# Editing a minibinder against a MliC family protein

The starting design is a 64-residue minibinder that lays a loop and two helices against a MliC family protein from an unclassified Synechococcus. All structures here are models, so every effect on binding is a prediction, not a measurement.

Target sequence: MAASLKGRIPLTEAAPLRVELREQAHYRCRGGGEVRASYYSLNDDSLAFVRLILPGGSRQTLPNIVSGSGARYSDDASMVWWVKGDGAFAQTRGSDGSWETSLEDCRLKRP

Starting binder: MEEEEEFSAYTILRLLFIHIKQNPKAPSKRELKRAKELFKELSPEEREEVKKEYKWVIKEIKED

A model of the two together, with the target as the first chain:
Amino acid sequence: MAASLKGRIPLTEAAPLRVELREQAHYRCRGGGEVRASYYSLNDDSLAFVRLILPGGSRQTLPNIVSGSGARYSDDASMVWWVKGDGAFAQTRGSDGSWETSLEDCRLKRP
Amino acid sequence: MEEEEEFSAYTILRLLFIHIKQNPKAPSKRELKRAKELFKELSPEEREEVKKEYKWVIKEIKED
């Protein structure tokens, strides 16, 4: 069972805002890299976002943005994490300003 | 477990603004109300940072 942090957003505790962890997932991508994803939402459902631990240990926090299919998370500047079913992929902004796939064919690991 | 992630009001507000910016429709009243509340929780330095980076969204919030 995942619990929200104990209101470590100090001033918002008076307005009972909480960040709630909804799901955690572990993916293995083509090439062997692994991604750990923690999916959060605010308790009033006004915002959903993901916290990623990427291969190499770097971290990204990306809000949900509109998508025609699946769930797409992006800071609209550096990275996209796109999830559909048990699959996912990541894109990063290339040197020419275009989005390029950086992790492909990421699949949920079975428990 | 990594159950001790903390998300500051500043971090949450930035995520919300990105979400609002990517929505082709006008932000909902709930989103605007939440943004105003989070903005009030920011330090003066954080408020200035948000104003610089999200100028157009701040204008929308004030006009509501």

In the binder's opening loop, E2 forms a salt bridge with target R59, E5 pairs with target R51 and R59, and F7 rests on target V19, Y40 and F49. Helix 1 continues across this largely hydrophobic surface, with I12, L15 and L16 together covering target L42, L47, F49, T61 and P63. Farther along, binder H19 hydrogen-bonds to the backbone of target N64, and binder Q22 to target D76. From helix 2, R30 meets target S46 and R34 forms a salt bridge with target D44.

Each trial edits the baseline, the best design so far, and is compared with it. Edits always refer to binder positions.

## Trial 1: K33R

K33R leaves computed binding about where it was. The lysine in helix 2 has no steady target contact, and the arginine only brushes target T12, so the swap keeps the charge without finding it a partner. Binder E2's salt bridge to target R59 also disappears, at no apparent net cost. The starting design remains the baseline.

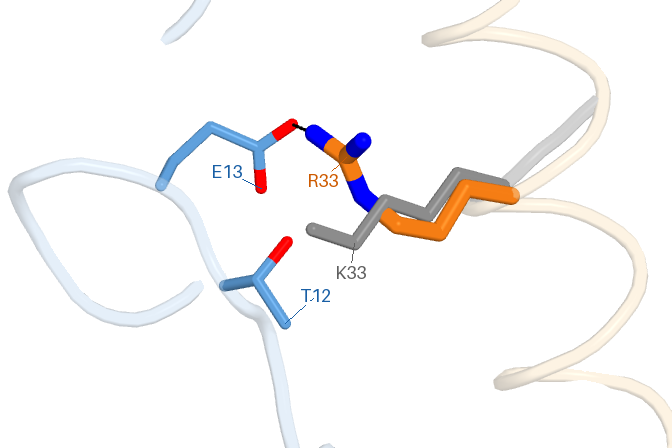
K33R near target T12 and E13, with the old binder laid onto the new pose, the old side chain gray, the new one orange and target residues blue. Here and below, any dashes link polar atoms that lie close in one sampled model; the text follows the consensus of the predictions, so the two can differ.

## Trial 2: I12V+L16V+R34M

Computed binding goes down with I12V+L16V+R34M, and the edits are dropped. The model cannot place this variant reliably, so its contacts are unknown. In the baseline, I12 touches target L42 and F49, L16 touches target L47, and R34 pairs with target D44. Shortening both hydrophobic side chains while removing that charge may take away too much at once.

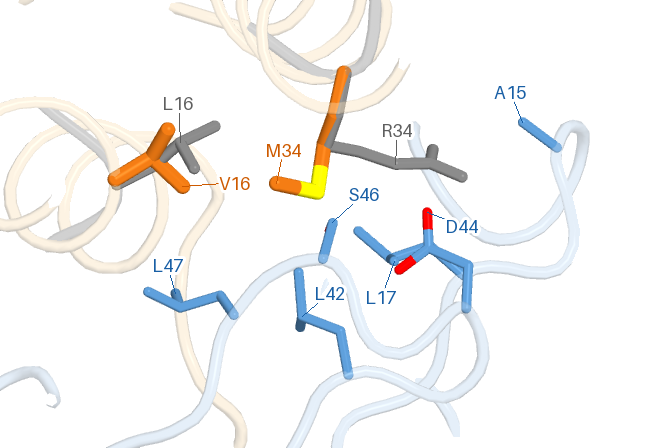
R34M and L16V, with the variant laid onto the earlier design's pose near target L17, L42, D44, S46 and L47.

## Trial 3: E2Q+E6D+L15F

With E2Q+E6D+L15F, computed binding falls. Neutral Q2 gives up the salt bridge to target R59, while position 6 has no steady contact before or after. In helix 1, F15 reaches the same target residues as leucine: L47, F49, T61 and P63. Binder R30 loses touch with target S46. The rigid ring may fit less comfortably than leucine, though the trial cannot single it out. The baseline stays.

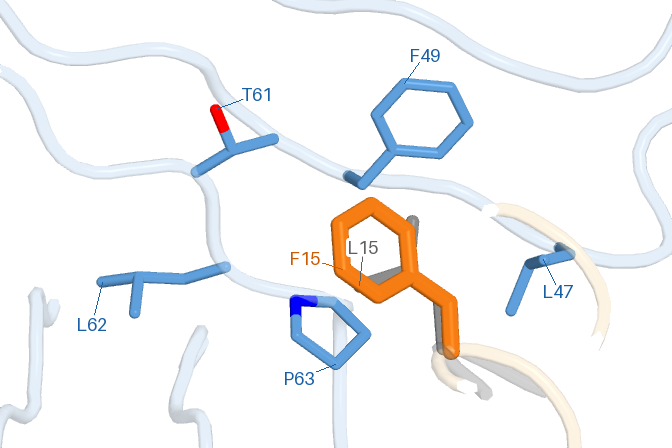
L15F among target L47, F49, T61, L62 and P63.

## Trial 4: F7I+H19K+E41A

F7I+H19K+E41A makes no real difference to computed binding. The smaller I7 keeps target Y40 and F49 but misses V19. K19 trades histidine's hydrogen bond to the backbone of target N64 for one to the backbone of target S46, and A41 in helix 2 grazes target I9. Binder E2 loses its salt bridge, and binder L16 leaves target L47. These changes may be individually minor or may offset one another. None is kept.

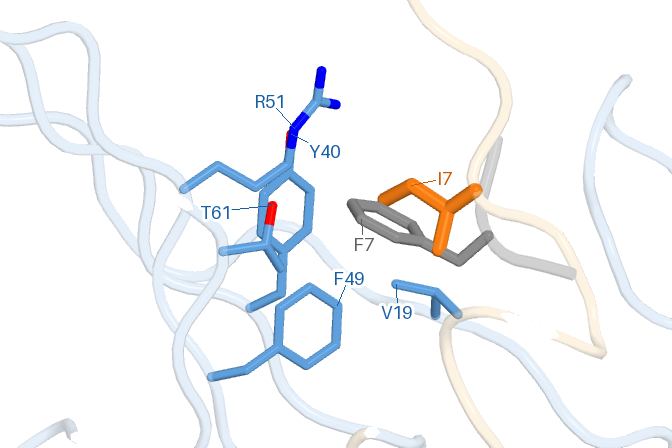
F7I beside target V19, Y40, F49, R51 and T61.

## Trial 5: E2N+E3T+F17L

Computed binding goes up with E2N+E3T+F17L, which becomes the baseline. The contacts do not explain why: N2 abandons the salt bridge to target R59, and binder positions 3 and 17 have no steady target contact in either version. Removing negative charge from the acidic opening loop could help, as could the leucine's effect within helix 1. The salt bridge, at least, appears dispensable.

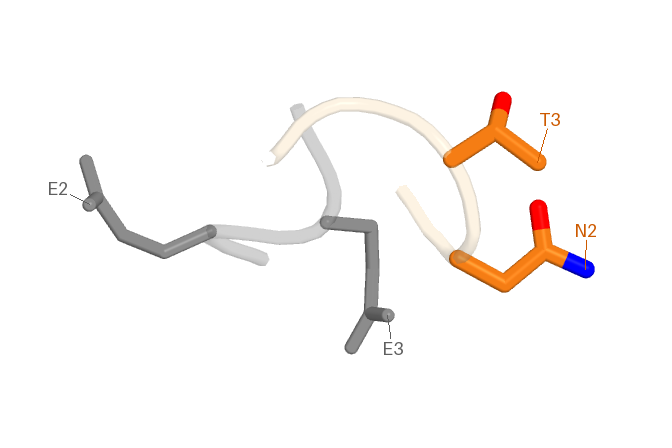
E2N and E3T, with the old binder laid onto the new pose and no target residue close enough to be drawn.

## Trial 6: E5H

E5H holds computed binding roughly level. The glutamate touches target Y40 and forms salt bridges with target R51 and R59, whereas the histidine merely skims target V19. Exposed salt bridges often contribute little, because both partners already interact well with water, and that may apply here. The baseline keeps E5.

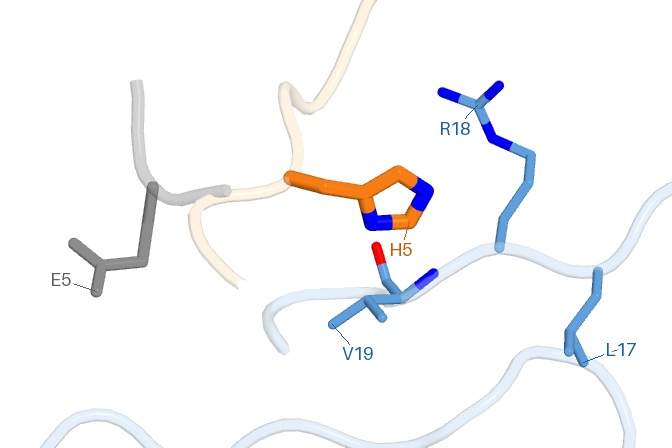
E5H near target L17, R18 and V19, with the old binder laid onto the new pose.

## Trial 7: F7Y+L16F+R34K

F7Y+L16F+R34K sends computed binding down. Y7 retains target V19, Y40 and F49, F16 touches target S46 as well as L47, and K34 preserves the salt bridge to target D44. Yet the binder shifts, and its R30 loses both target S46 and a hydrogen bond to the backbone of target D44. The added bulk at 7 or 16 may disturb how the binder sits. The variant is set aside.

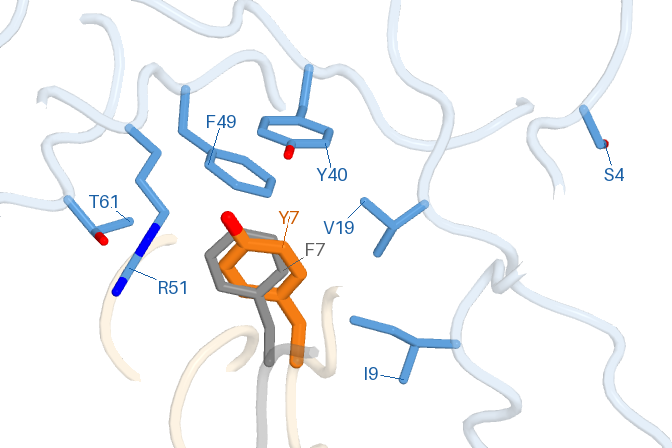
F7Y with target residues including V19, Y40, F49 and R51.

## Trial 8: F7I+Q22K+R30Y

Computed binding drops under F7I+Q22K+R30Y, leaving the baseline in place. I7 again misses target V19. K22 replaces the hydrogen bond to target D76 with a salt bridge, while Y30 loses the backbone hydrogen bond to target D44 and hardly reaches that residue. The binder also changes position. Since F7I was tolerated in trial 4, suspicion leans toward the other edits, though its companions there may have masked a cost.

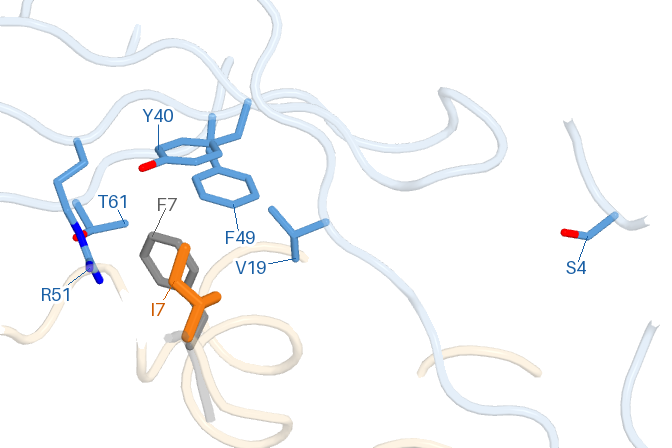
F7I with target residues including V19, Y40, F49 and T61.

## Trial 9: I12L

I12L alone raises computed binding and is carried forward. Both side chains contact target V19, L42 and F49, and they have the same size and similar hydrophobicity. The difference is shape: leucine branches one carbon farther from the backbone, which generally suits a helix and may let it settle better against this patch. Binder R34 also gains contact with target S46.

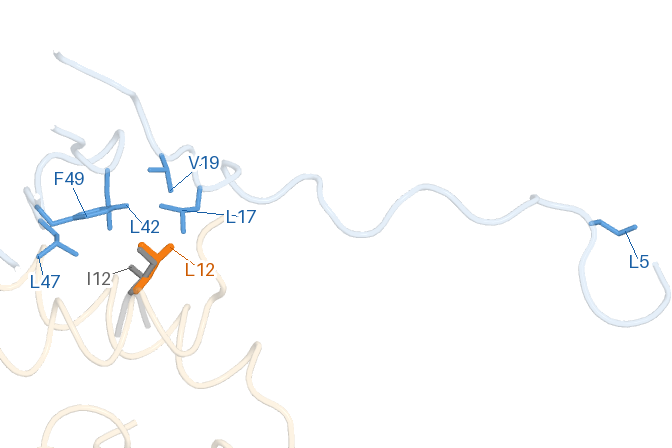
I12L among target L5, L17, V19, L42, L47 and F49.

## Trial 10: R30K

After R30K, computed binding is essentially unchanged. Lysine stays against target S46 but loses arginine's contact with target D44, including the backbone hydrogen bond. That bond therefore seems inessential, at least with another long, positive side chain in place. The baseline retains R30.

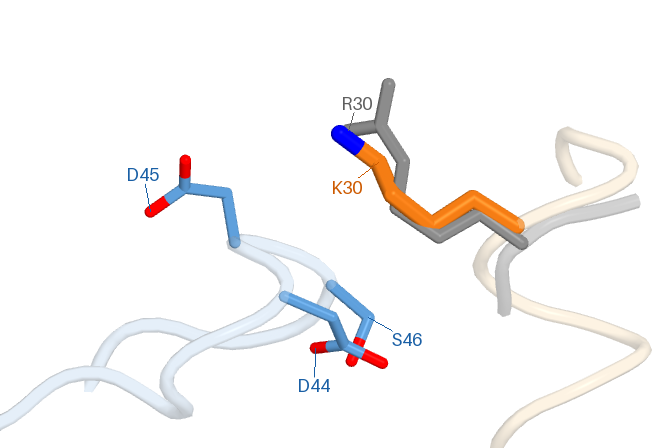
R30K beside target D44, D45 and S46.

## Trial 11: M1V+R30K+K33R

Computed binding holds steady with M1V+R30K+K33R. Position 1 stays clear of the target, and R33 only grazes target E13. This time K30 keeps the backbone hydrogen bond to target D44 and loses S46, suggesting that lysine has more than one workable position on this target loop. The edits are not adopted.

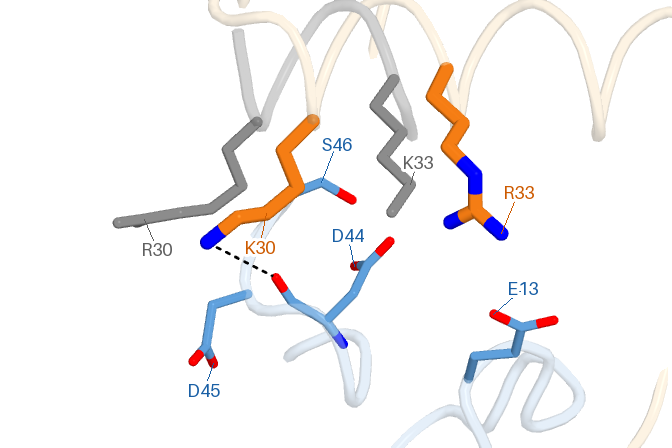
R30K and K33R near target E13, D44, D45 and S46.

## Trial 12: L12I+E31Y+R34L

L12I+E31Y+R34L lowers computed binding. I12 loses target V19, and L34 gives up the salt bridge to target D44, keeping only glancing contacts. Y31 adds a hydrogen bond to the backbone of target S46. The binder moves, bringing its L38 and E41 onto target I9 while its L15 and L16 leave target L47. Undoing the favorable I12L probably contributes, and the new contacts evidently do not compensate. The baseline stands.

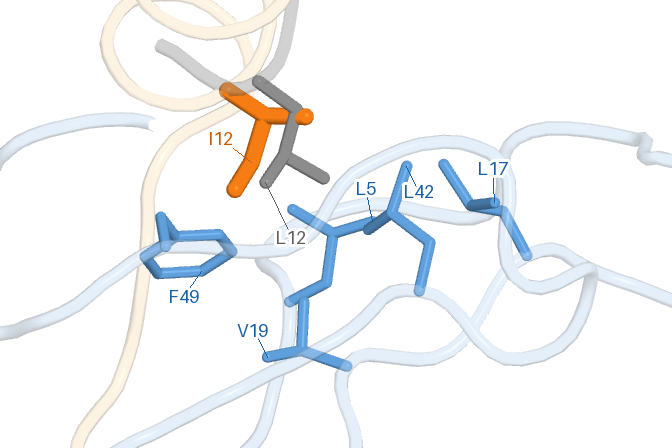
L12I among target L5, L17, V19, L42 and F49.

## Trial 13: F7H+L16F+R34H

Computed binding goes down sharply with F7H+L16F+R34H, so nothing is kept. H7 puts a more polar ring against target V19, Y40 and F49 and loses R51. H34 offers target D44 a hydrogen bond in place of a salt bridge, while binder R30 exchanges its backbone bond to D44 for a salt bridge. F16 spreads onto target L42 and S46, as binder L12 loses target L42 and binder L15 loses target L47. The larger ring may be displacing its neighbors, although either histidine could also be costly.

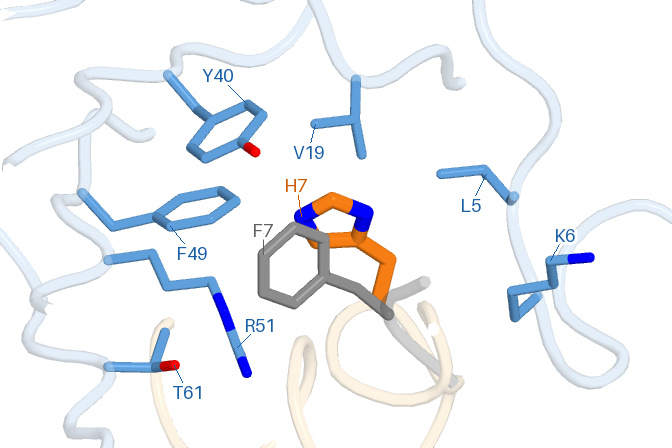
F7H with target residues including V19, Y40, F49 and R51.

## Trial 14: E5H+K33R+R34A

E5H+K33R+R34A takes computed binding up and becomes the baseline. H5 sheds the salt bridges to target R51 and R59. A34 keeps only target L17, but R33 takes over the salt bridge to target D44. Binder L38 now reaches target L17, and binder E6 hydrogen-bonds to target Y40.

E5H and K33R each changed little on earlier baselines. A plausible reading is that alanine clears room for the neighboring arginine and lets helix 2 settle against the target. R34A is never tested alone, however, so the gain belongs to the combination.

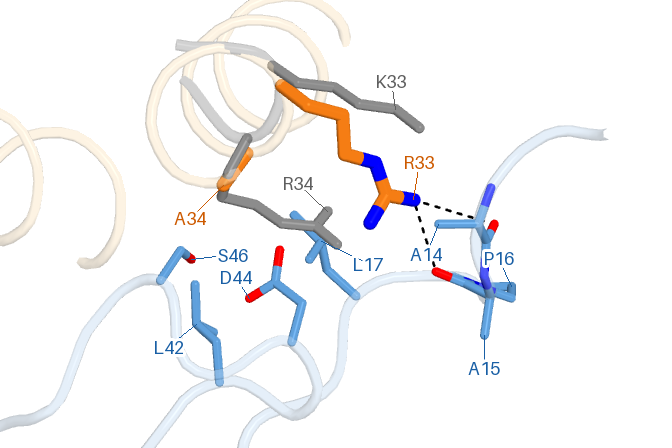
R34A and K33R with target residues including L17, L42, D44 and S46.

## Trial 15: L16V+R30N+L38Q

With L16V+R30N+L38Q, computed binding declines. V16 still touches target L47, and N30 keeps the backbone hydrogen bond to target D44 while losing S46. Polar Q38 makes only faint contact with target L17, and binder A34 loses it altogether. Binder L12 also leaves target L42, and binder E6's hydrogen bond disappears. Thinner hydrophobic packing is a likely contributor. The baseline is unchanged.

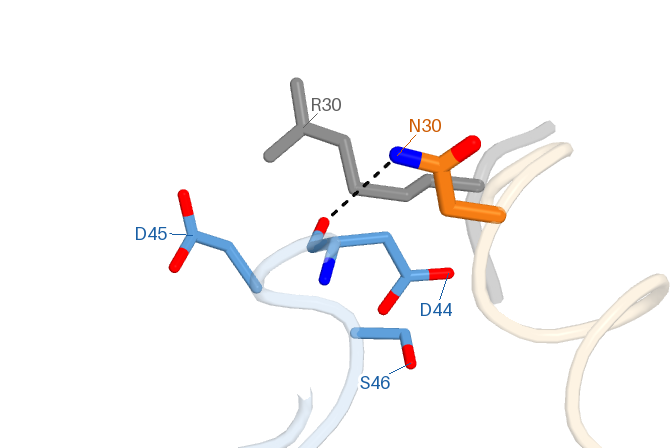
R30N beside target D44, D45 and S46.

## Trial 16: F7Y+Q22E+A34L

F7Y+Q22E+A34L brings a steep fall in computed binding and is discarded. No dependable bound structure emerges, so only the old contacts offer clues. Y7 adds a hydroxyl where phenylalanine lies on a largely hydrophobic patch, E22 could repel target D76, and L34 could crowd the space beside target L17.

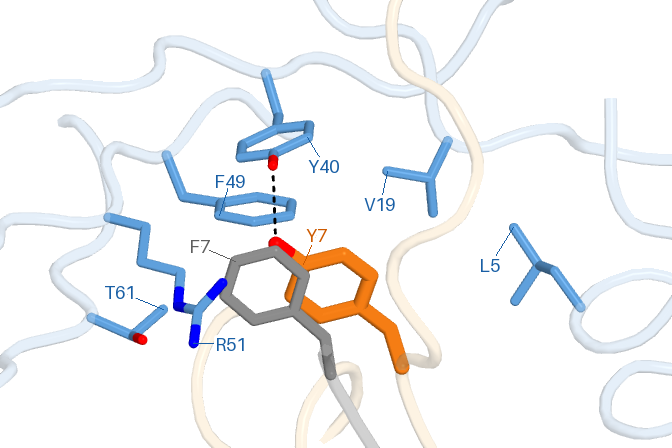
F7Y with target residues including V19, Y40, F49 and R51.

## The final design

The best design overall comes from trial 14 and carries E2N+E3T+E5H+I12L+F17L+K33R+R34A. Its computed binding is far above that of the start, and its interface is predicted with confidence.

Final binder: MNTEHEFSAYTLLRLLLIHIKQNPKAPSKRELRAAKELFKELSPEEREEVKKEYKWVIKEIKED

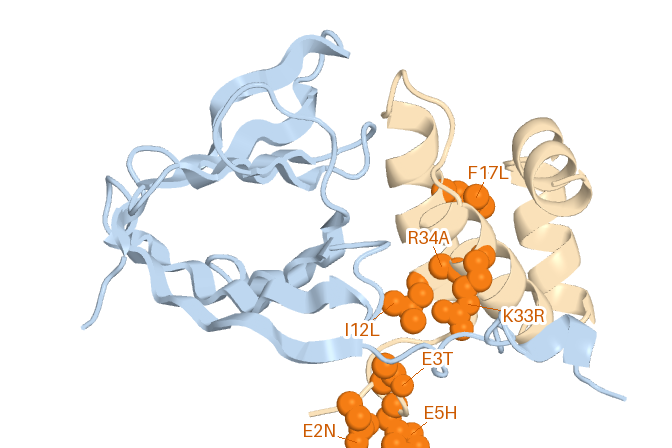
The whole final complex, with the target pale blue, the binder pale orange and side chains that differ from the start shown as orange spheres.

## What this target wants

The predictions favor hydrophobic side chains of the right shape over target V19, Y40, L42, L47 and F49, supplied by binder F7, L12, L15 and L16. Leucine over isoleucine at 12 is the one gain traced to a single edit. Computed binding falls in every variant with tyrosine or histidine at 7, phenylalanine at 15, or valine or phenylalanine at 16. These are best avoided, though each came with other edits.

Farther along helix 1, the favored design keeps I18 against target P63 and D75, H19 bonded to the target backbone at N64, and neutral Q22 bonded to target D76. Variants with either charge at 22 fare worse in the models, again alongside other changes.

In helix 2, the predictions favor a positive partner for target D44, best supplied by R33 with a small A34 beside it and a hydrophobic L38 on target L17. Variants that remove R34 without supplying R33 all lose computed binding. Position 30 accepts arginine or lysine, while the salt bridges from positions 2 and 5 to target R51 and R59 appear expendable.